Client: The target is a DUF4222 domain-containing protein from Salmonella enterica. Its site mixes nonpolar patches with charged side chains and exposed loop backbone, so a binder has to cover greasy surface without stranding the polar groups beside it.

The target sequence is: MFSLVQRGQLYADDNGWPVTVYDCSVCRVVCRREDGRLRSVPIREFSHRFERLEHQEYRQIKAEMEQEKHLKTLRALRGSEYEKQSRGFA

The starting 94-residue minibinder is: SEVEEVVRLLDELENALKREFERSGTRNALMATVMARHLRRKLARARSREDKLRLLRWILFVARRWRKEFAGDPEIVRVIDRIIRLVERILRAN

Backbone model:
């Protein structure tokens, strides 16, 4: 293994969810979940069960999916434009 | 190859998860869709047998957890079950 665990890196946790390395020490990694909660994981368990993600690729894919959902919402609104323009954010 | 079939199943899983996200709008469906695409790309790009096997083991752990998370969506469960069966077969042979 040539990867070093560093603050700011993005990983998938042992349930497949994205976490960001918030802090790390010789024995533990502290991960920040998307909801802001912190999770402390022994370094041995982290390196065995967490998978490194590419931060820019992840953000790009997430943004594309959110944009696609917005566009589908806009297409649906063309048929009921006057009634649905004020309904915002899901 | 069997690894290429897992890659295809991950693409199928991504599409099923995307449809669930479009229906539900939930964070979990969005995150799983993003992760399925990411896993497909990582597996398709893996060069060594060791890297492929490591990713397949990780995919198996994740698939089992997502099976519970998305148990109410039969399409997702069907694809996940196919992934689990194929990955287990690959890992058993290696």
């Amino acid at each position: 293994m040539f990867s070093l665990v560093q603050r700011g890196q993005l990983y998938a946790d042992d349930n497949g969810w994205p976490v960001t390395v918030y802090d790390c020490s010789v024995c533990r990694v502290v991960c920040r979940r998307e909801d802001g909660r912190l999770r402390s994981v022994p370094i041995r368990e982290f390196s065995h069960r967490f998978e490194r993600l590419e931060h820019q690729e992840y953000r790009q894919i997430k943004a594309e999916m959110e944009q696609e959902k917005h566009l589908k919402t806009l297409r649906a609104l063309r048929g009921s434009e006057y009634e649905k323009q004020s309904r915002g954010f899901a | 190859s069997e690894v290429e079939e897992v890659v295809r199943l991950l693409d199928e899983l991504e599409n099923a998860l995307k449809r669930e996200f479009e229906r539900s709008g939930t964070r979990n469906a969005l995150m799983a869709t993003v992760m399925a695409r990411h896993l497909r790309r990582k597996l398709a790009r893996a060069r060594s047998r060791e890297d492929k096997l490591r990713l397949l083991r990780w995919i198996l752990f994740v698939a089992r957890r997502w099976r519970k998370e998305f148990a109410g969506d039969p399409e997702i469960v069907r694809v996940i079950d196919r992934i689990i069966r194929l990955v287990e077969r690959i890992l058993r042979a290696n």

Consultant: The structures and binding outcomes I describe are all computed predictions, not measurements.

Client: What happens with E22W, M31V and K42D in the binder?

Consultant: That is a predicted loss, and the mutant has no reliable placement. Originally, binder E22 and K42 form salt bridges with target K72 and E51, while binder M31 lies against target W17, P18 and E34. An aspartate near E51 could turn attraction into repulsion, but any of the three may contribute.

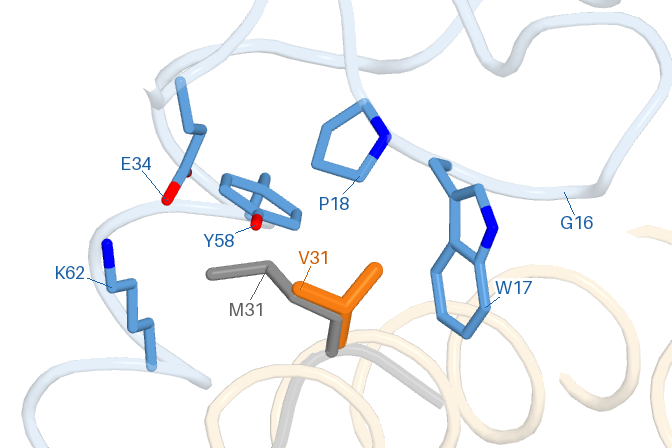
M31V is overlaid on the earlier pose near target W17, P18 and E34, with the old side chain gray, the new one orange and target residues blue. Each close-up shows one of several predicted models, with close polar atoms joined by dashes; the text follows the consensus of the predictions, so the two can differ.

Client: And R37K with H38F, in helix 2?

Consultant: Predicted binding is greatly improved, making this the best design so far. Binder H38 touches target L53, whereas F38 also reaches E57 and I61. Binder K37 only grazes target E64, giving up arginine's salt bridge there and its contact with I61. Broader packing may help, but the binder also shifts, and neither mutation can be credited alone.

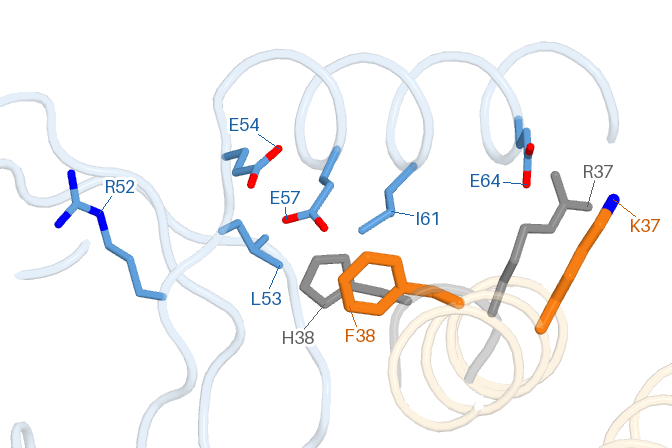
H38F and R37K are shown with target L53, E57, I61 and E64.

Client: Keeping that pair, what about F61E and R65D in helix 3?

Consultant: The predicted effect is strongly negative. Binder F61 rests on target H48 and R49, while glutamate hardly reaches R49. Binder D65 loses arginine's salt bridge to target D14 and hydrogen bond to N15, and the pose moves. Two new acids near D14 are plausibly unwelcome.

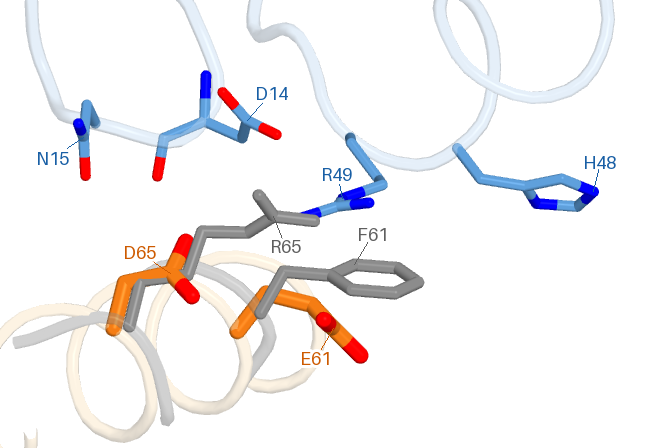
R65D and F61E appear beside target D14, N15, H48 and R49.

Client: How does W58H fare alone?

Consultant: It gives a predicted gain and is carried forward. In helix 3, histidine keeps tryptophan's contacts with target A12 and E51 and its hydrogen bond to the R49 backbone, losing the bond to D13 but adding contact with F50. The smaller ring may let its neighbors settle: binder K42 now bonds to the target R52 backbone, and binder V62 meets target G16.

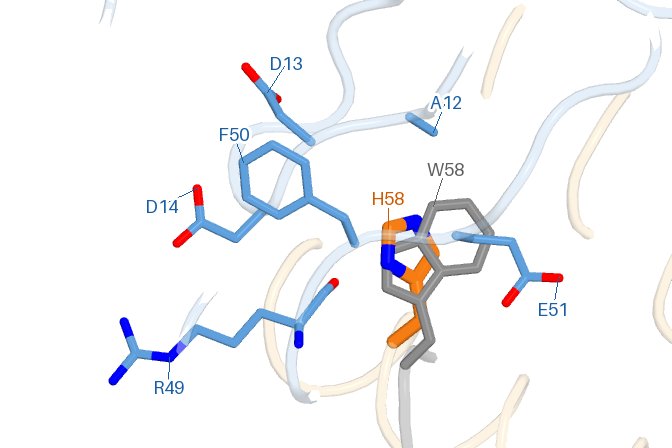
W58H is shown among target A12, D13, R49, F50 and E51.

Client: What do R54Y and V62F do on that background?

Consultant: This mutant is expected to be a much weaker binder, with no dependable pose. It removes binder R54's salt bridge to target E51 and puts a large ring where binder V62 fits against target D14 and G16. Lost charge pairing and crowding are both plausible.

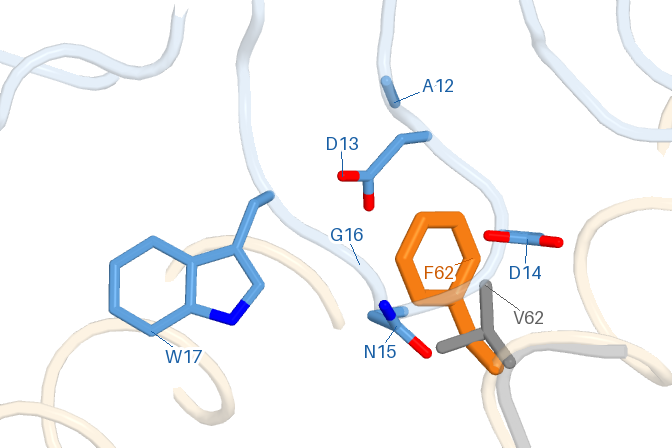
V62F is overlaid on the earlier pose beside target D14, N15 and G16.

Client: And V62Q by itself?

Consultant: A large predicted loss, again without a trustworthy pose. Target G16 has no side chain, so the binder's valine lies close to the loop backbone. I infer that this spot suits a compact nonpolar group better than a longer polar one.

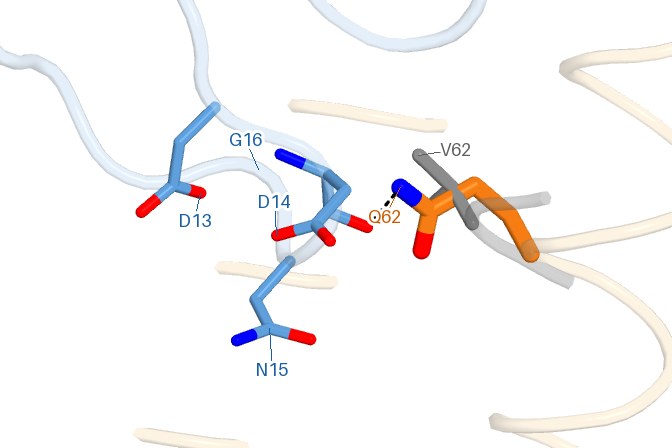
V62Q is shown with target D13, D14, N15 and G16.

Client: What about K37I with E50D?

Consultant: Predicted binding is sharply reduced. Binder I37 trades lysine's glancing contact with target E64 for packing against I61 and M65, while position 50 in helix 3 has no stable target contact either way. Binder F21 and L30 lose target K72 and E68, respectively, but the contacts don't clearly explain so large a drop.

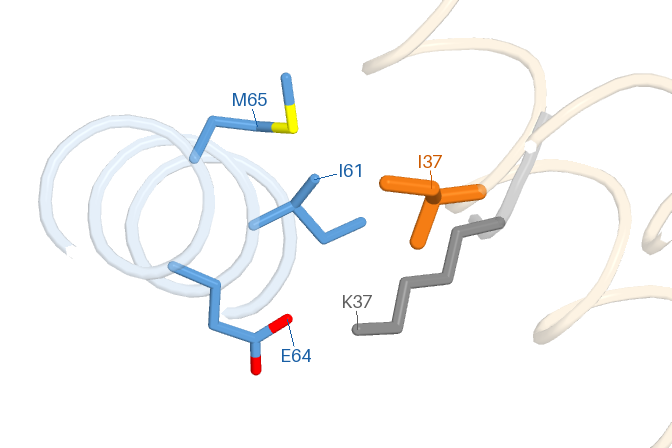
K37I appears with target I61, E64 and M65.

Client: How about K18R, M31Y and R65A?

Consultant: Together they are predicted to be very harmful. Binder Y31 keeps methionine's contacts with target W17 and P18 and hydrogen-bonds to E34, but leaves M65. Binder R18 stays peripheral, and A65 still touches target N15. Flexible methionine may span this patch better than a rigid ring, though that change isn't isolated.

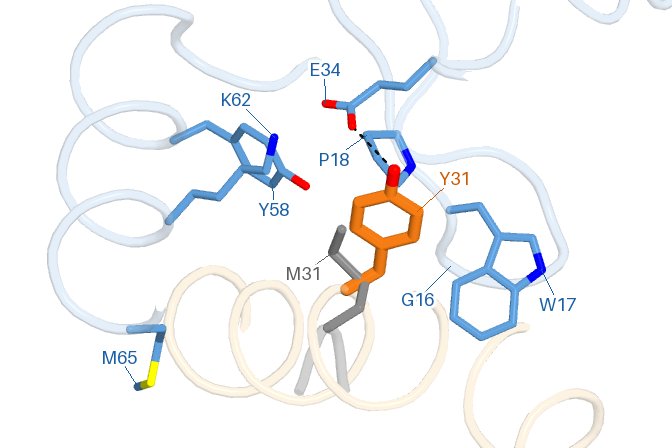
M31Y is shown near target W17, P18, E34 and M65.

Client: And M31E, R41P and F61I?

Consultant: The predicted loss is large. Binder E31 hydrogen-bonds to target W17 but loses P18, while binder I61 retains target H48 and R49 and adds D14. Proline removes binder R41's salt bridge to target E64 and may distort helix 2, which would fit neighboring K42 losing its bonds to target E51 and R52.

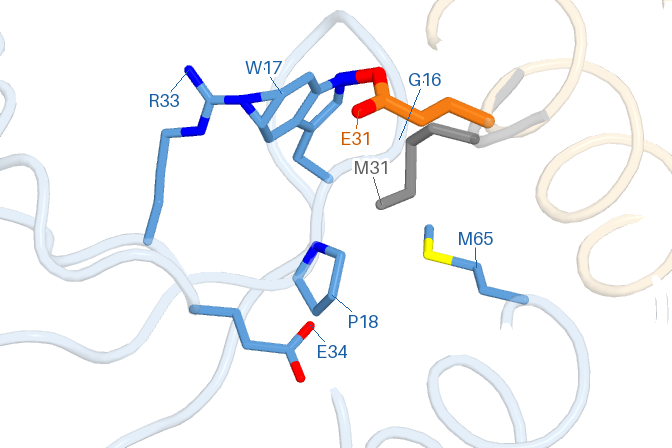
M31E appears among target W17, P18, E34 and M65.

Client: What comes of F21M, G25W and M35W?

Consultant: Binding is predicted to be far weaker. Binder W35 reaches beyond methionine's partner, target I61, to A12, G16, E51 and L53, and W25 in the binder's loop leans on target K72. However, binder M21 gives up most of phenylalanine's packing along target E68, K69 and K72. Added bulk can touch more surface without fitting it better.

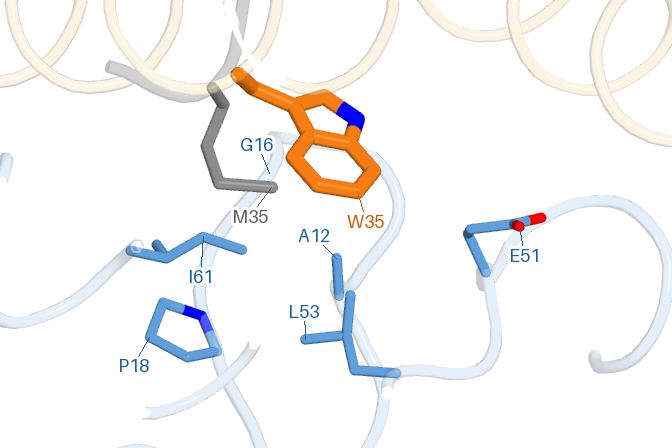
M35W is shown with target A12, G16, E51, L53 and I61.

Client: What does V34H do alone?

Consultant: Its predicted effect is strongly negative. Binder V34 in helix 2 nestles against target I61, E64 and M65. Histidine gains a hydrogen bond to E64 but loses M65, and binder F21, E22 and L30 lose contacts too. The bond apparently cannot replace a compact nonpolar fit between the helices.

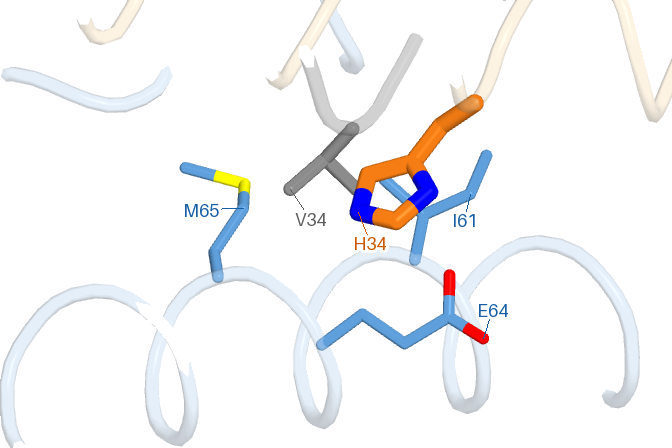
V34H appears against target I61, E64 and M65.

Client: And F21D, E22D and R54N?

Consultant: Predicted binding falls steeply. In helix 1, D21 forms a salt bridge with target K72 but lacks the ring's contacts with E68 and K69, while binder D22 preserves the bridge to target R75. Binder N54 loses the bridge to target E51. The changes at 21 and 54 seem the likelier causes.

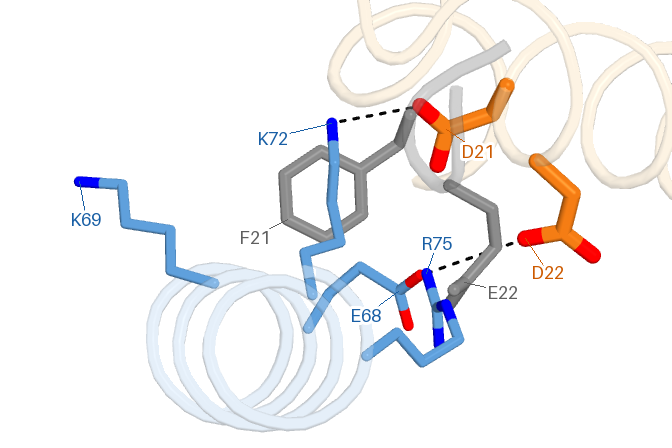
F21D and E22D are shown with target E68, K69, K72 and R75.

Client: How do M35L and R65T compare?

Consultant: They bring a large predicted loss. Binder L35 touches target G16 instead of I61, and binder T65 only brushes target D14 and N15, where arginine lies against N15. Binder V62 and W66 also lose contacts with that loop. Both new side chains are branched, which might disturb the fit.

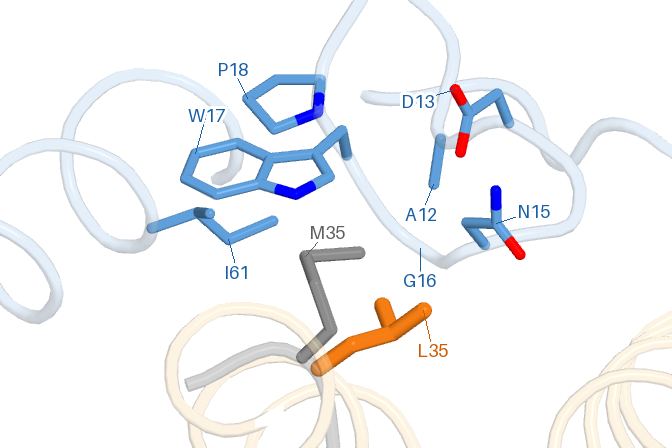
M35L appears near target G16, W17 and I61.

Client: What about E22Y, F38K and R54Y?

Consultant: This is expected to bind much more weakly, and no convincing pose emerges. It removes the binder charges that pair with target R75 and E51, and places lysine where binder F38 covers target L53, E57 and I61. Any of these could matter.

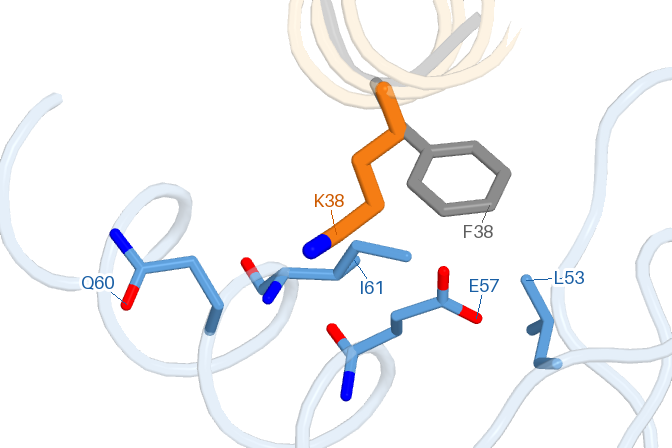
F38K is overlaid on the earlier pose beside target L53, E57 and I61.

Client: And K18F, R54M and F61D?

Consultant: The combination is predicted to be very harmful. Binder F18 lies along target M65, E68 and K69, where lysine only skims E68. But binder M54 loses the salt bridge to target E51, binder D61 leaves target H48 and R49, and the binder shifts. New packing in helix 1 seemingly cannot offset the losses in helix 3.

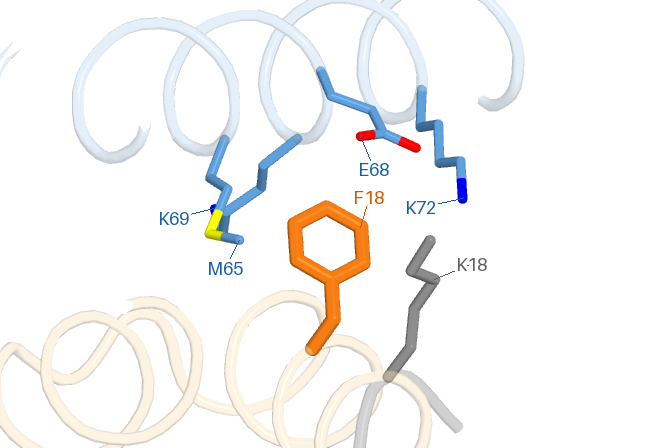
K18F is shown with target M65, E68, K69 and K72.

Client: What happens with E22D, F38H and R65S?

Consultant: Predicted binding is improved, and all three are kept. Binder D22 holds the bridge to target R75, despite losing a backbone hydrogen bond with K72 and sitting near the like-charged E68. Binder H38 retains phenylalanine's contacts with target L53, E57 and I61, so that packing doesn't require phenylalanine. Binder S65 adds a hydrogen bond to target N15, which binder V62 now also touches. A closer fit to that loop may explain the gain, but serine isn't isolated.

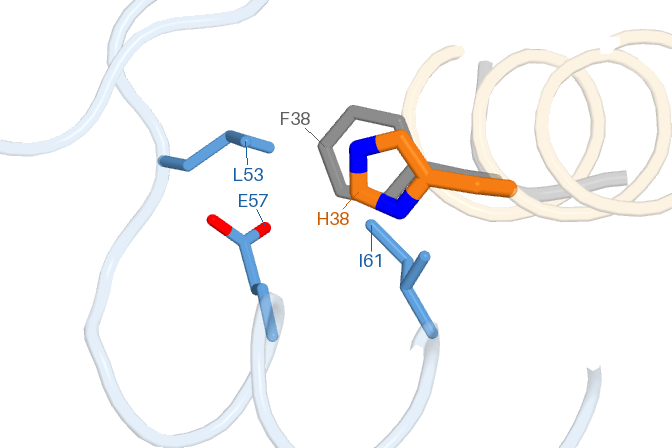
F38H appears with target L53, E57 and I61.

Client: Which design is best overall?

Consultant: That one, which is predicted to bind far better than the start. It carries E22D, R37K, W58H and R65S, with position 38 back to histidine.

Its sequence is: SEVEEVVRLLDELENALKREFDRSGTRNALMATVMAKHLRRKLARARSREDKLRLLRHILFVARSWRKEFAGDPEIVRVIDRIIRLVERILRAN

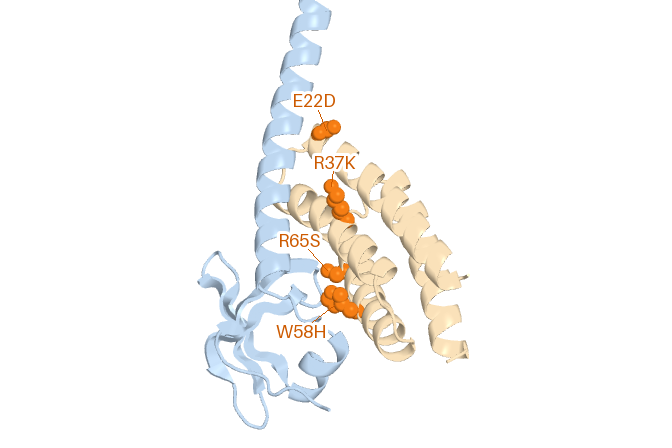
The whole final complex is shown with the target pale blue, the binder pale orange and side chains that differ from the start as orange spheres.

Client: So what does this target want from a binder?

Consultant: The predictions favor close packing bordered by matched charges. Along the target helix from I61 to K72, that means an aromatic ring at binder position 21, leucine at 30 and compact valine at 34. Flexible methionines at 31 and 35 cover target W17, P18 and I61, and a ring at 38, histidine or phenylalanine, covers target L53.

In binder helix 3, they favor H58 bonding to the target R49 backbone, F61 lying against that same arginine, small V62 against target G16, and S65 and W66 bonding to target N15. Binder R41, K42 and R54 supply positive charge for target E64, E57 and E51, while an acid at binder 22 pairs with target R75.

The clearest things to avoid are larger polar replacements for binder V34 and V62. Combined mutants also argue, less directly, against acids at 61, proline in helix 2, and giving up F21 or R54. Extra contacts are no guarantee of a predicted gain when existing ones are lost.